Interviewer: The target is a DUF427 domain-containing protein from Rhodospirillales: MGNTNSNSGPGYAKHPDHKVIVERHPGRHRIVINGEVVADSSDTLLMNESGYERVHYFPCKDVRMDMMPSNTHHTFCPFKGEASYWDFDASGGLVENAAWGYLEPFDEVSELKGFVAFDTEKIDEIIFG

The starting antibody Fv, numbered sequentially along each chain, with H: marking heavy-chain residues, L: light-chain residues and no prefix for the target's, is: VH: EVQLVESGGGLVQPGGSLRLSCAASGLNVAHANLRWVRQAPGKGLEWVSLISTSGEIYYADSVKGRFIISRHNSKNILYLQMNSLRAEDTAVYFCARVHTHPRTVVWGQGTAVTVSA VL: DIQLTQSPSFLSASVGDRVTITCRASQGISIGLAWYQQKPGRAPKLLIYAAFLLASGVPSRFSGSGSGTVFTLTISSLQPEDFATYYCQQYNIYPLTFGQGTKLEIK

Modelled complex:
Amino acid sequence: MGNTNSNSGPGYAKHPDHKVIVERHPGRHRIVINGEVVADSSDTLLMNESGYERVHYFPCKDVRMDMMPSNTHHTFCPFKGEASYWDFDASGGLVENAAWGYLEPFDEVSELKGFVAFDTEKIDEIIFG
Amino acid sequence: EVQLVESGGGLVQPGGSLRLSCAASGLNVAHANLRWVRQAPGKGLEWVSLISTSGEIYYADSVKGRFIISRHNSKNILYLQMNSLRAEDTAVYFCARVHTHPRTVVWGQGTAVTVSA
Amino acid sequence: DIQLTQSPSFLSASVGDRVTITCRASQGISIGLAWYQQKPGRAPKLLIYAAFLLASGVPSRFSGSGSGTVFTLTISSLQPEDFATYYCQQYNIYPLTFGQGTKLEIK
């Protein structure tokens, strides 16, 4: 009986030329929302996916997850998995779907487990250094 | 709700200049993927320019060197400065925002530019 | 630059018909292809992205397929509101390009 515990993305079977490359992103990076530093990390990842802009992922250990309630919104990518979403609960109001992440990413992007990305349209500032 | 509203279109002579504006609400222009697309009367869609979420700028070959995309972050406005205008630049100009997670596209209503003697 | 060629350029069909529109790229673009619908006097509307993923709020009678250089948009059962012009657009390689369009008339 063969091993059936792999979690390969179903999109790759029909689109074998699709590439998702995840690499360490050097340097210190900080995310600011409503004057608050929400993330501050030197251990970030940069994801490069065919036909998409690069996406910057922050390890949850370096993110103010205490200010980020999860919500019920989910989306699906046949190459990455099911995305979960978090709001940012700021004193001036709730910023809905400020971040997303893959709790159980497909094997091809398993490096994304334990990381979140921010919706750049909902951040005030990205600080390098 | 994301909205984009173009303005600044009009009639201009060949060789002239015009600046289009795209006022945005419901998004931060500084970190959005924003683009200009035009459509000549009775013709198809033509991509003109974009500025990426990281600030990288790209142009169609037909406008490179004559058009300048830019933004004013505190006013939340995207601009298209159009110089050395030609008759073939006559079109309705749309601004659009592409959101990548999930993928959605929001368009403005368009602003008409006519280049004629 | 990547040229996208749609076929047919013009199509006339009846309500209930299955319609297929083809987009052919001059070089490989992986799945970096979108389909747009545009009605007269209106801004375009995204139907399909990543070659085959249905955009939010788009009826399931629309589907996309293909990878590399040949892509199709299919409408499985044509409705009166599907009268429009359809464009493919590649976003894999700069500069971005659109196909020339396919005008769909409903009989």

Designer: Every structure here is predicted, and every verdict on binding is computed from those structures rather than measured.

Interviewer: If we make H:S52R + L:Y49L, do we lose affinity?

Designer: Yes, predicted affinity falls. H:S52, in CDR-H2, only grazes target E53, and the arginine forms a salt bridge with it. Meanwhile, framework residue L:Y49 loses its faint touch on target Y52 as leucine, and H:R103 settles against Y52. We can't separate the two swaps, but the new bridge isn't enough to carry the pair. The start remains the working design.

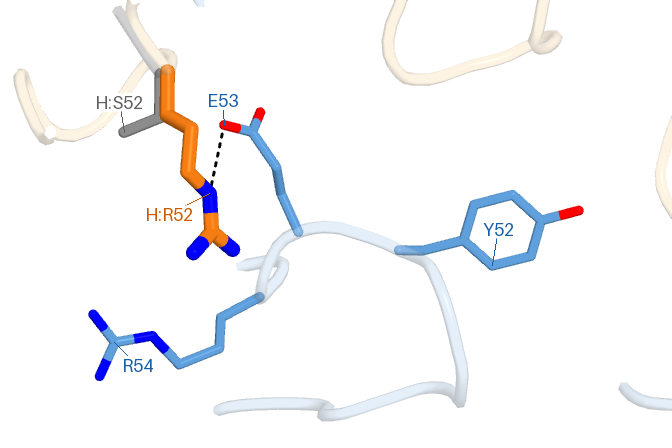
H:S52R beside target Y52, E53 and R54, with the old side chain gray, the new one orange and target residues blue. Dashes in these pictures mark polar contacts in a single prediction; a bond that most other predictions lack is treated as absent in the text.

Interviewer: Hey, H:L27G + H:S52R: good idea or bad idea for binding?

Designer: Bad idea; predicted binding drops sharply. H:L27, in CDR-H1, normally rests against E121, and glycine removes that side chain while probably loosening the loop. No reliable pose emerges, so I can't describe new contacts or apportion the blame.

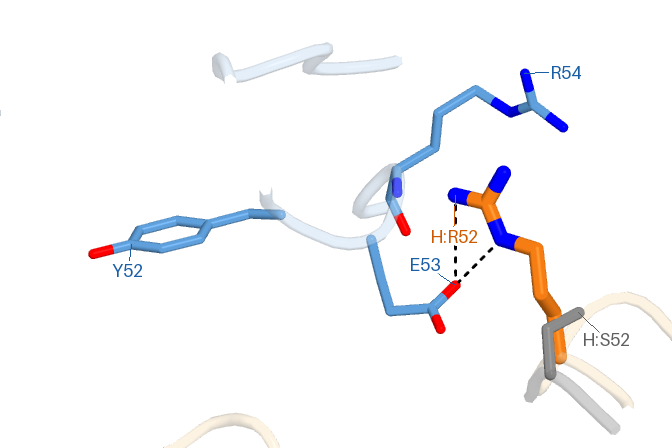
H:S52R with target Y52, E53 and R54.

Interviewer: Does L:Y91F compromise binding relative to the working design?

Designer: No, it roughly matches it in the prediction. This CDR-L3 ring lies against G51 with or without its hydroxyl, and L:S67 picks up a contact with H15. The hydroxyl seems dispensable in this setting, but with no gain, the tyrosine stays.

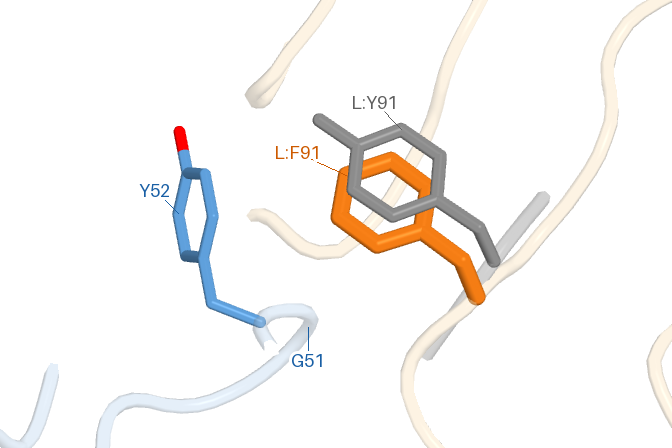
L:Y91F with target G51 and Y52.

Interviewer: Does H:N33Q + L:G32L weaken or strengthen the association with the target?

Designer: Strengthens it, as modelled. In CDR-H1, glutamine keeps the hydrogen bond that H:N33 makes to E53, though it loses the close packing. In CDR-L1, L:G32 has no lasting contact, whereas leucine reaches S50 and G51. Filling space beside those small loop residues is a plausible source of the gain, but neither swap is tested alone. Both go into the working design.

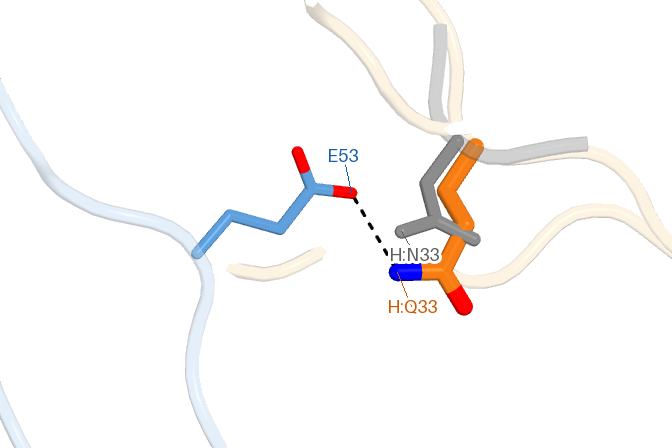
H:N33Q with target E53.

Interviewer: If we make L:F52S, do we lose affinity?

Designer: Yes, it's predicted to fall. The CDR-L2 phenylalanine nestles against H15, P78 and F79, and serine holds none of them. L:I31 also lets go of H18, L:L53 leaves P78, and H:H101 loses its bond to Y102. New contacts from H:H101 to Y85 and L:S67 to H15 don't compensate. I infer that this patch of rings needs a sizeable nonpolar partner, so the phenylalanine stays.

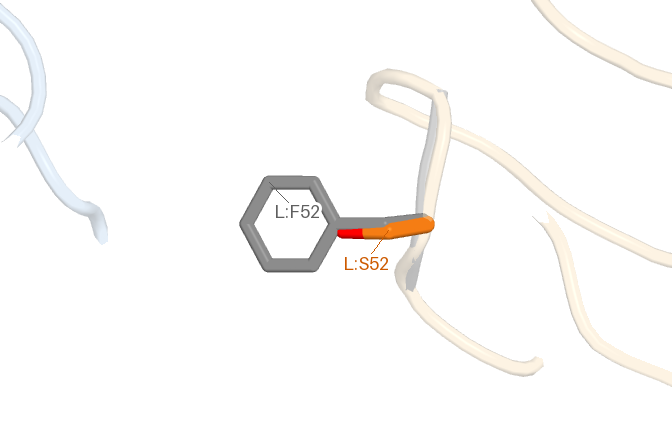
L:F52S, with the old binder laid onto the new pose and no target residue near enough to draw.

Interviewer: What about H:S52I: good idea or bad idea?

Designer: Bad idea; computed binding drops. Isoleucine presses against E53 where serine merely brushes it, but offers the carboxylate no polar partner. Both arginine designs also do worse, albeit with companion swaps, so this spot may simply suit a small residue. We keep serine.

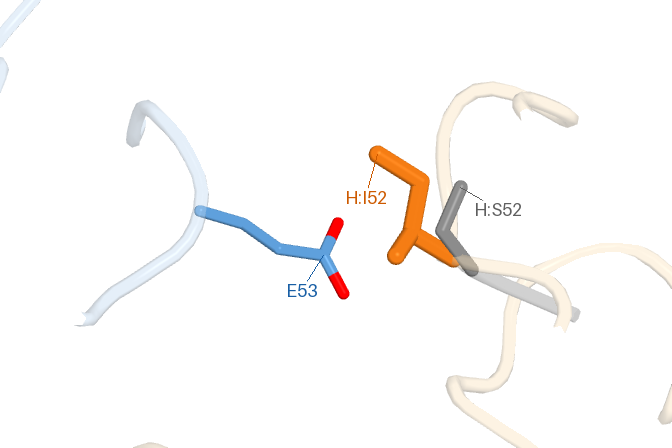
H:S52I with target E53.

Interviewer: Does H:T53D compromise binding?

Designer: Yes, severely, according to the prediction. H:T53, in CDR-H2, fits against E53 and hydrogen-bonds to it through both backbone and side chain. Aspartate stays close but loses those bonds and puts one negative charge beside another. Repulsion on top of lost bonding probably explains it, and the swap is dropped.

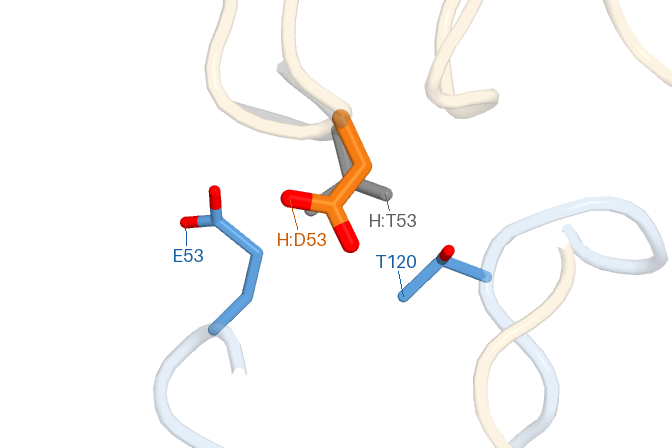
H:T53D with target E53 and T120.

Interviewer: Does H:N28M weaken or strengthen the association?

Designer: Weakens it, in the model. H:N28, in CDR-H1, sits against E121, pairs with it backbone to backbone, and uses its side chain to hydrogen-bond to the backbone of I123. Methionine gives all that up for a contact with K122. The short amide apparently positions the loop in a way that a flexible nonpolar chain can't, so asparagine remains.

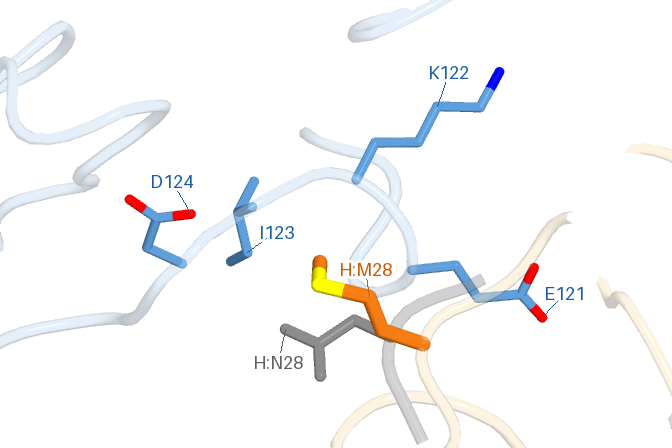
H:N28M with target E121, K122, I123 and D124.

Interviewer: If we make H:T53F, do we lose affinity?

Designer: Yes, predicted affinity falls a long way. Phenylalanine keeps the backbone hydrogen bond, lies against E53 and even reaches T120, but it has no hydroxyl to offer the carboxylate. Aspartate loses that side-chain bond too, which suggests that a small hydrogen-bond donor matters more here than extra surface. Threonine stays.

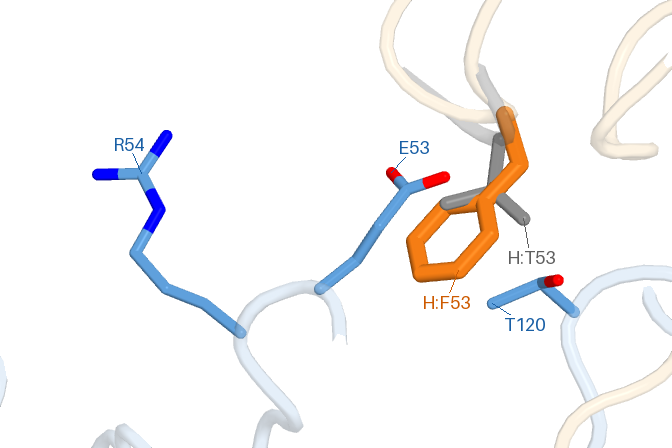
H:T53F with target E53, R54 and T120.

Interviewer: Is H:R97L a good idea or a bad one for binding?

Designer: A bad one; expected binding drops steeply. H:R97, in CDR-H3, lies along E121 and forms a salt bridge with it. With leucine, the complex has no trustworthy pose. My inference is that E121, closely surrounded by heavy-chain residues, needs that positive partner, so we retain it.

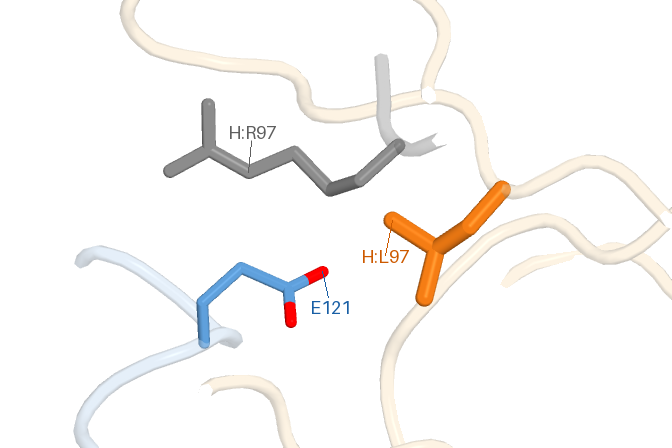
H:R97L with target E121.

Interviewer: Does L:F52W compromise binding relative to the working design?

Designer: Yes, it's predicted to. Tryptophan still touches H15 and P78 and adds a hydrogen bond to H15, but it loses F79. Like serine, it fails to cover the whole patch, so phenylalanine's size and shape seem the better match. The working design is unchanged.

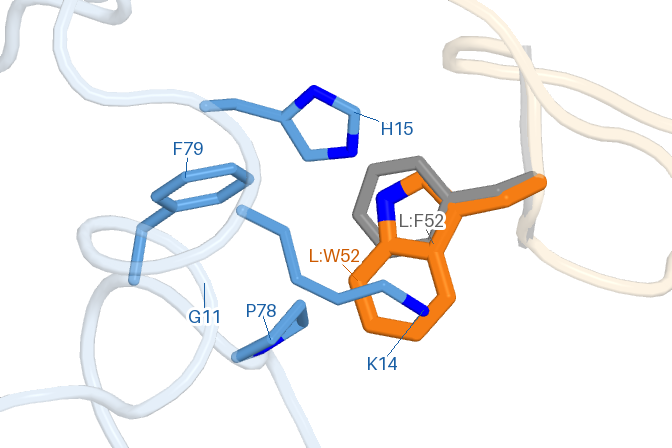
L:F52W with target H15, P78 and F79, and nearby G11 and K14.

Interviewer: Does H:H31F weaken or strengthen the association?

Designer: Neither, as computed. This CDR-H1 histidine touches T120 and hydrogen-bonds to it through both backbone and side chain. Phenylalanine keeps the contact and the backbone bond, loses the side-chain bond, and spreads across I123, E125 and I126. The added packing may offset the lost polar contact. We stay with histidine.

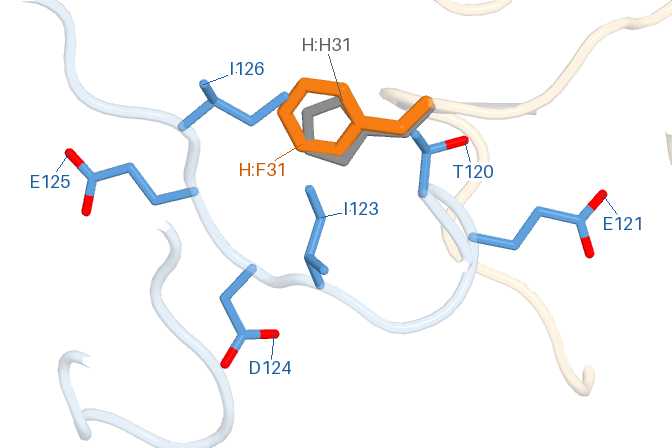
H:H31F with target T120, E121 and the stretch from I123 to I126.

Interviewer: If we make L:S30R, do we lose affinity?

Designer: No, we're predicted to gain it. L:S30, in CDR-L1, has no persistent target contact, while arginine just reaches D17 and S50. A positive charge near the acidic D17 could help, but no salt bridge appears, and such light contact only partly explains the gain. L:S30R joins the working design.

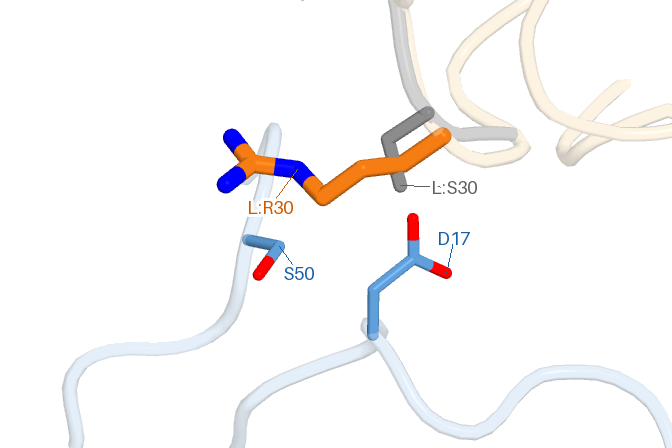
L:S30R with target D17 and S50.

Interviewer: Now L:Y49L by itself: good idea or bad idea?

Designer: Bad idea; modelled binding drops heavily. The tyrosine only skims target Y52, and leucine loses even that. Farther off, H:P102 leaves T75, while H:H101 trades its hydrogen bond to Y85 for one to W100 and rests against Y85 instead. H:H31 gains a bond to the T120 backbone. The direct loss looks too small for the effect, so the ring may also help support CDR-H3. We don't keep the leucine.

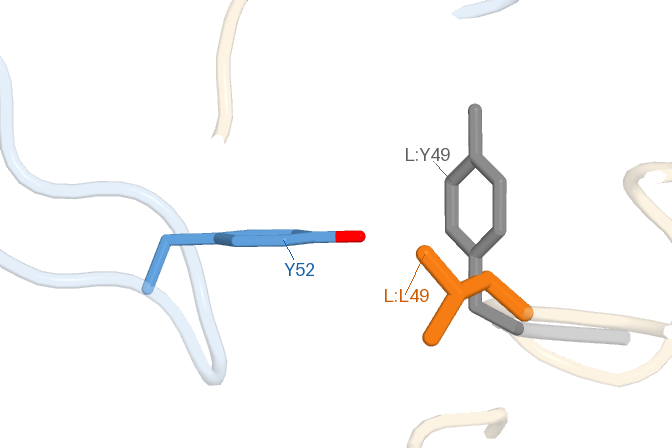
L:Y49L with target Y52.

Interviewer: With L:R30 now in place, does H:T53D compromise binding?

Designer: Yes, the predicted loss is again large. This time there is no dependable pose to inspect. Threonine's hydrogen bonds to E53 are presumably lost to the same charge clash as before, and the light-chain improvement doesn't rescue the swap.

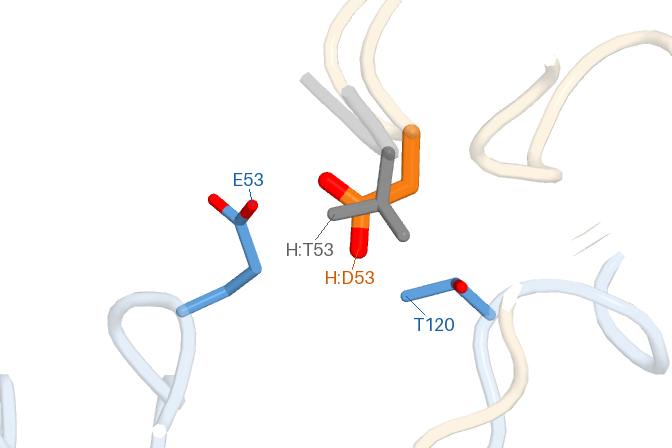
H:T53D with target E53 and T120.

Interviewer: Does H:L27V weaken or strengthen the association?

Designer: Weakens it, by the prediction. Valine still touches E121, as leucine does, so the contacts don't explain the drop. The design with glycine here also suffers, which hints that leucine's length helps shape CDR-H1. We keep it.

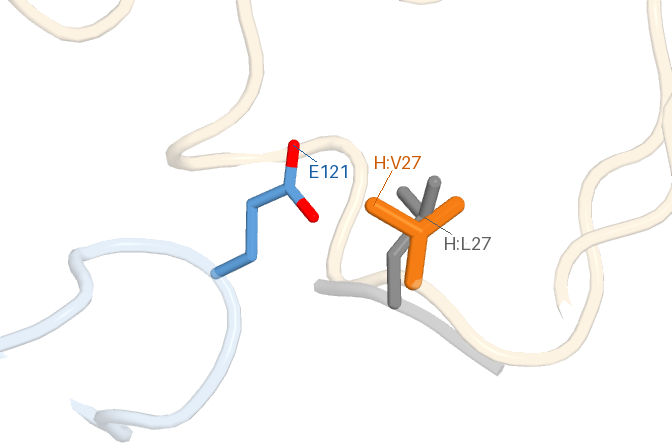
H:L27V with target E121.

Interviewer: If we make L:Y49H, do we lose affinity?

Designer: No, predicted affinity rises. Histidine turns the tyrosine's glancing contact into a hydrogen bond with target Y52. L:Y91 also shifts from G51 to Y52, lying against it and hydrogen-bonding to it. Unlike leucine, histidine preserves a flat ring with a polar edge, and its smaller size may let Y52 settle between these partners. This becomes the working design.

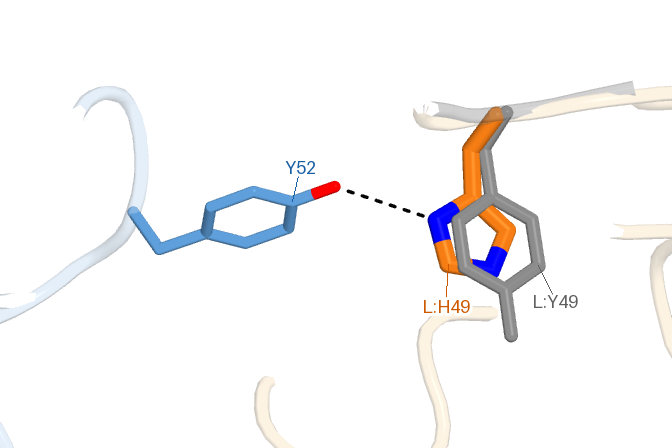
L:Y49H with target Y52.

Interviewer: Which design comes out best overall?

Designer: That one, carrying H:N33Q + L:G32L + L:S30R + L:Y49H. It is predicted to bind far better than the start, with a confidently modelled interface. Its sequence is: VH: EVQLVESGGGLVQPGGSLRLSCAASGLNVAHAQLRWVRQAPGKGLEWVSLISTSGEIYYADSVKGRFIISRHNSKNILYLQMNSLRAEDTAVYFCARVHTHPRTVVWGQGTAVTVSA VL: DIQLTQSPSFLSASVGDRVTITCRASQGIRILLAWYQQKPGRAPKLLIHAAFLLASGVPSRFSGSGSGTVFTLTISSLQPEDFATYYCQQYNIYPLTFGQGTKLEIK

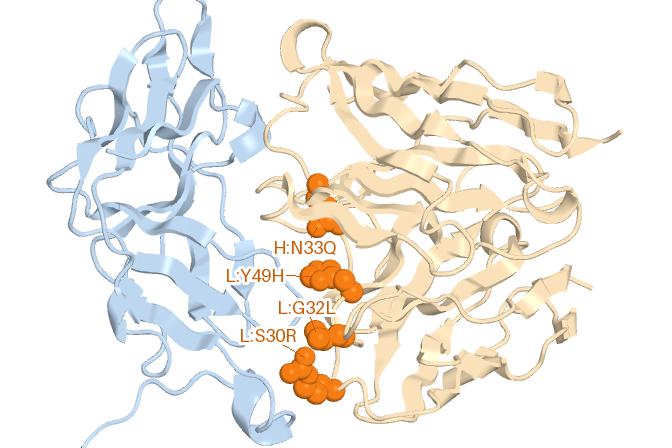
The final complex, with the target pale blue, the binder pale orange and side chains that differ from the start as orange spheres.

Interviewer: So what does this target want from a binder?

Designer: The predictions favor well-matched partners for two glutamates. E121 is best served by the positive H:R97, with a full-length leucine at H:27 and an asparagine at H:28 that bonds to the neighboring backbone. E53 suits neutral hydrogen-bond donors, H:T53 and H:Q33, with H:S52 left small. Around these, the final model has H:H99 bonding to D119, H:H101 to Y85 and Y102, and H:E56 forming a salt bridge with R54, though none of those positions is varied.

On the light chain, they favor phenylalanine at L:52 for the H15, P78 and F79 patch, and histidine at L:49 to engage target Y52 alongside L:Y91. Arginine at L:30 reaches toward D17, and leucine at L:32 covers S50 and G51, although its benefit is seen only together with H:N33Q. H:31 tolerates histidine or phenylalanine.

They argue against negative charge or nonpolar bulk beside E53, removing the charge that partners E121, shortening H:L27, resizing L:F52 and replacing the ring at L:49 with leucine. Each predicted gain involves a position that starts with little or no target contact, while added contact elsewhere doesn't pay when it costs a well-placed bond or a snug fit.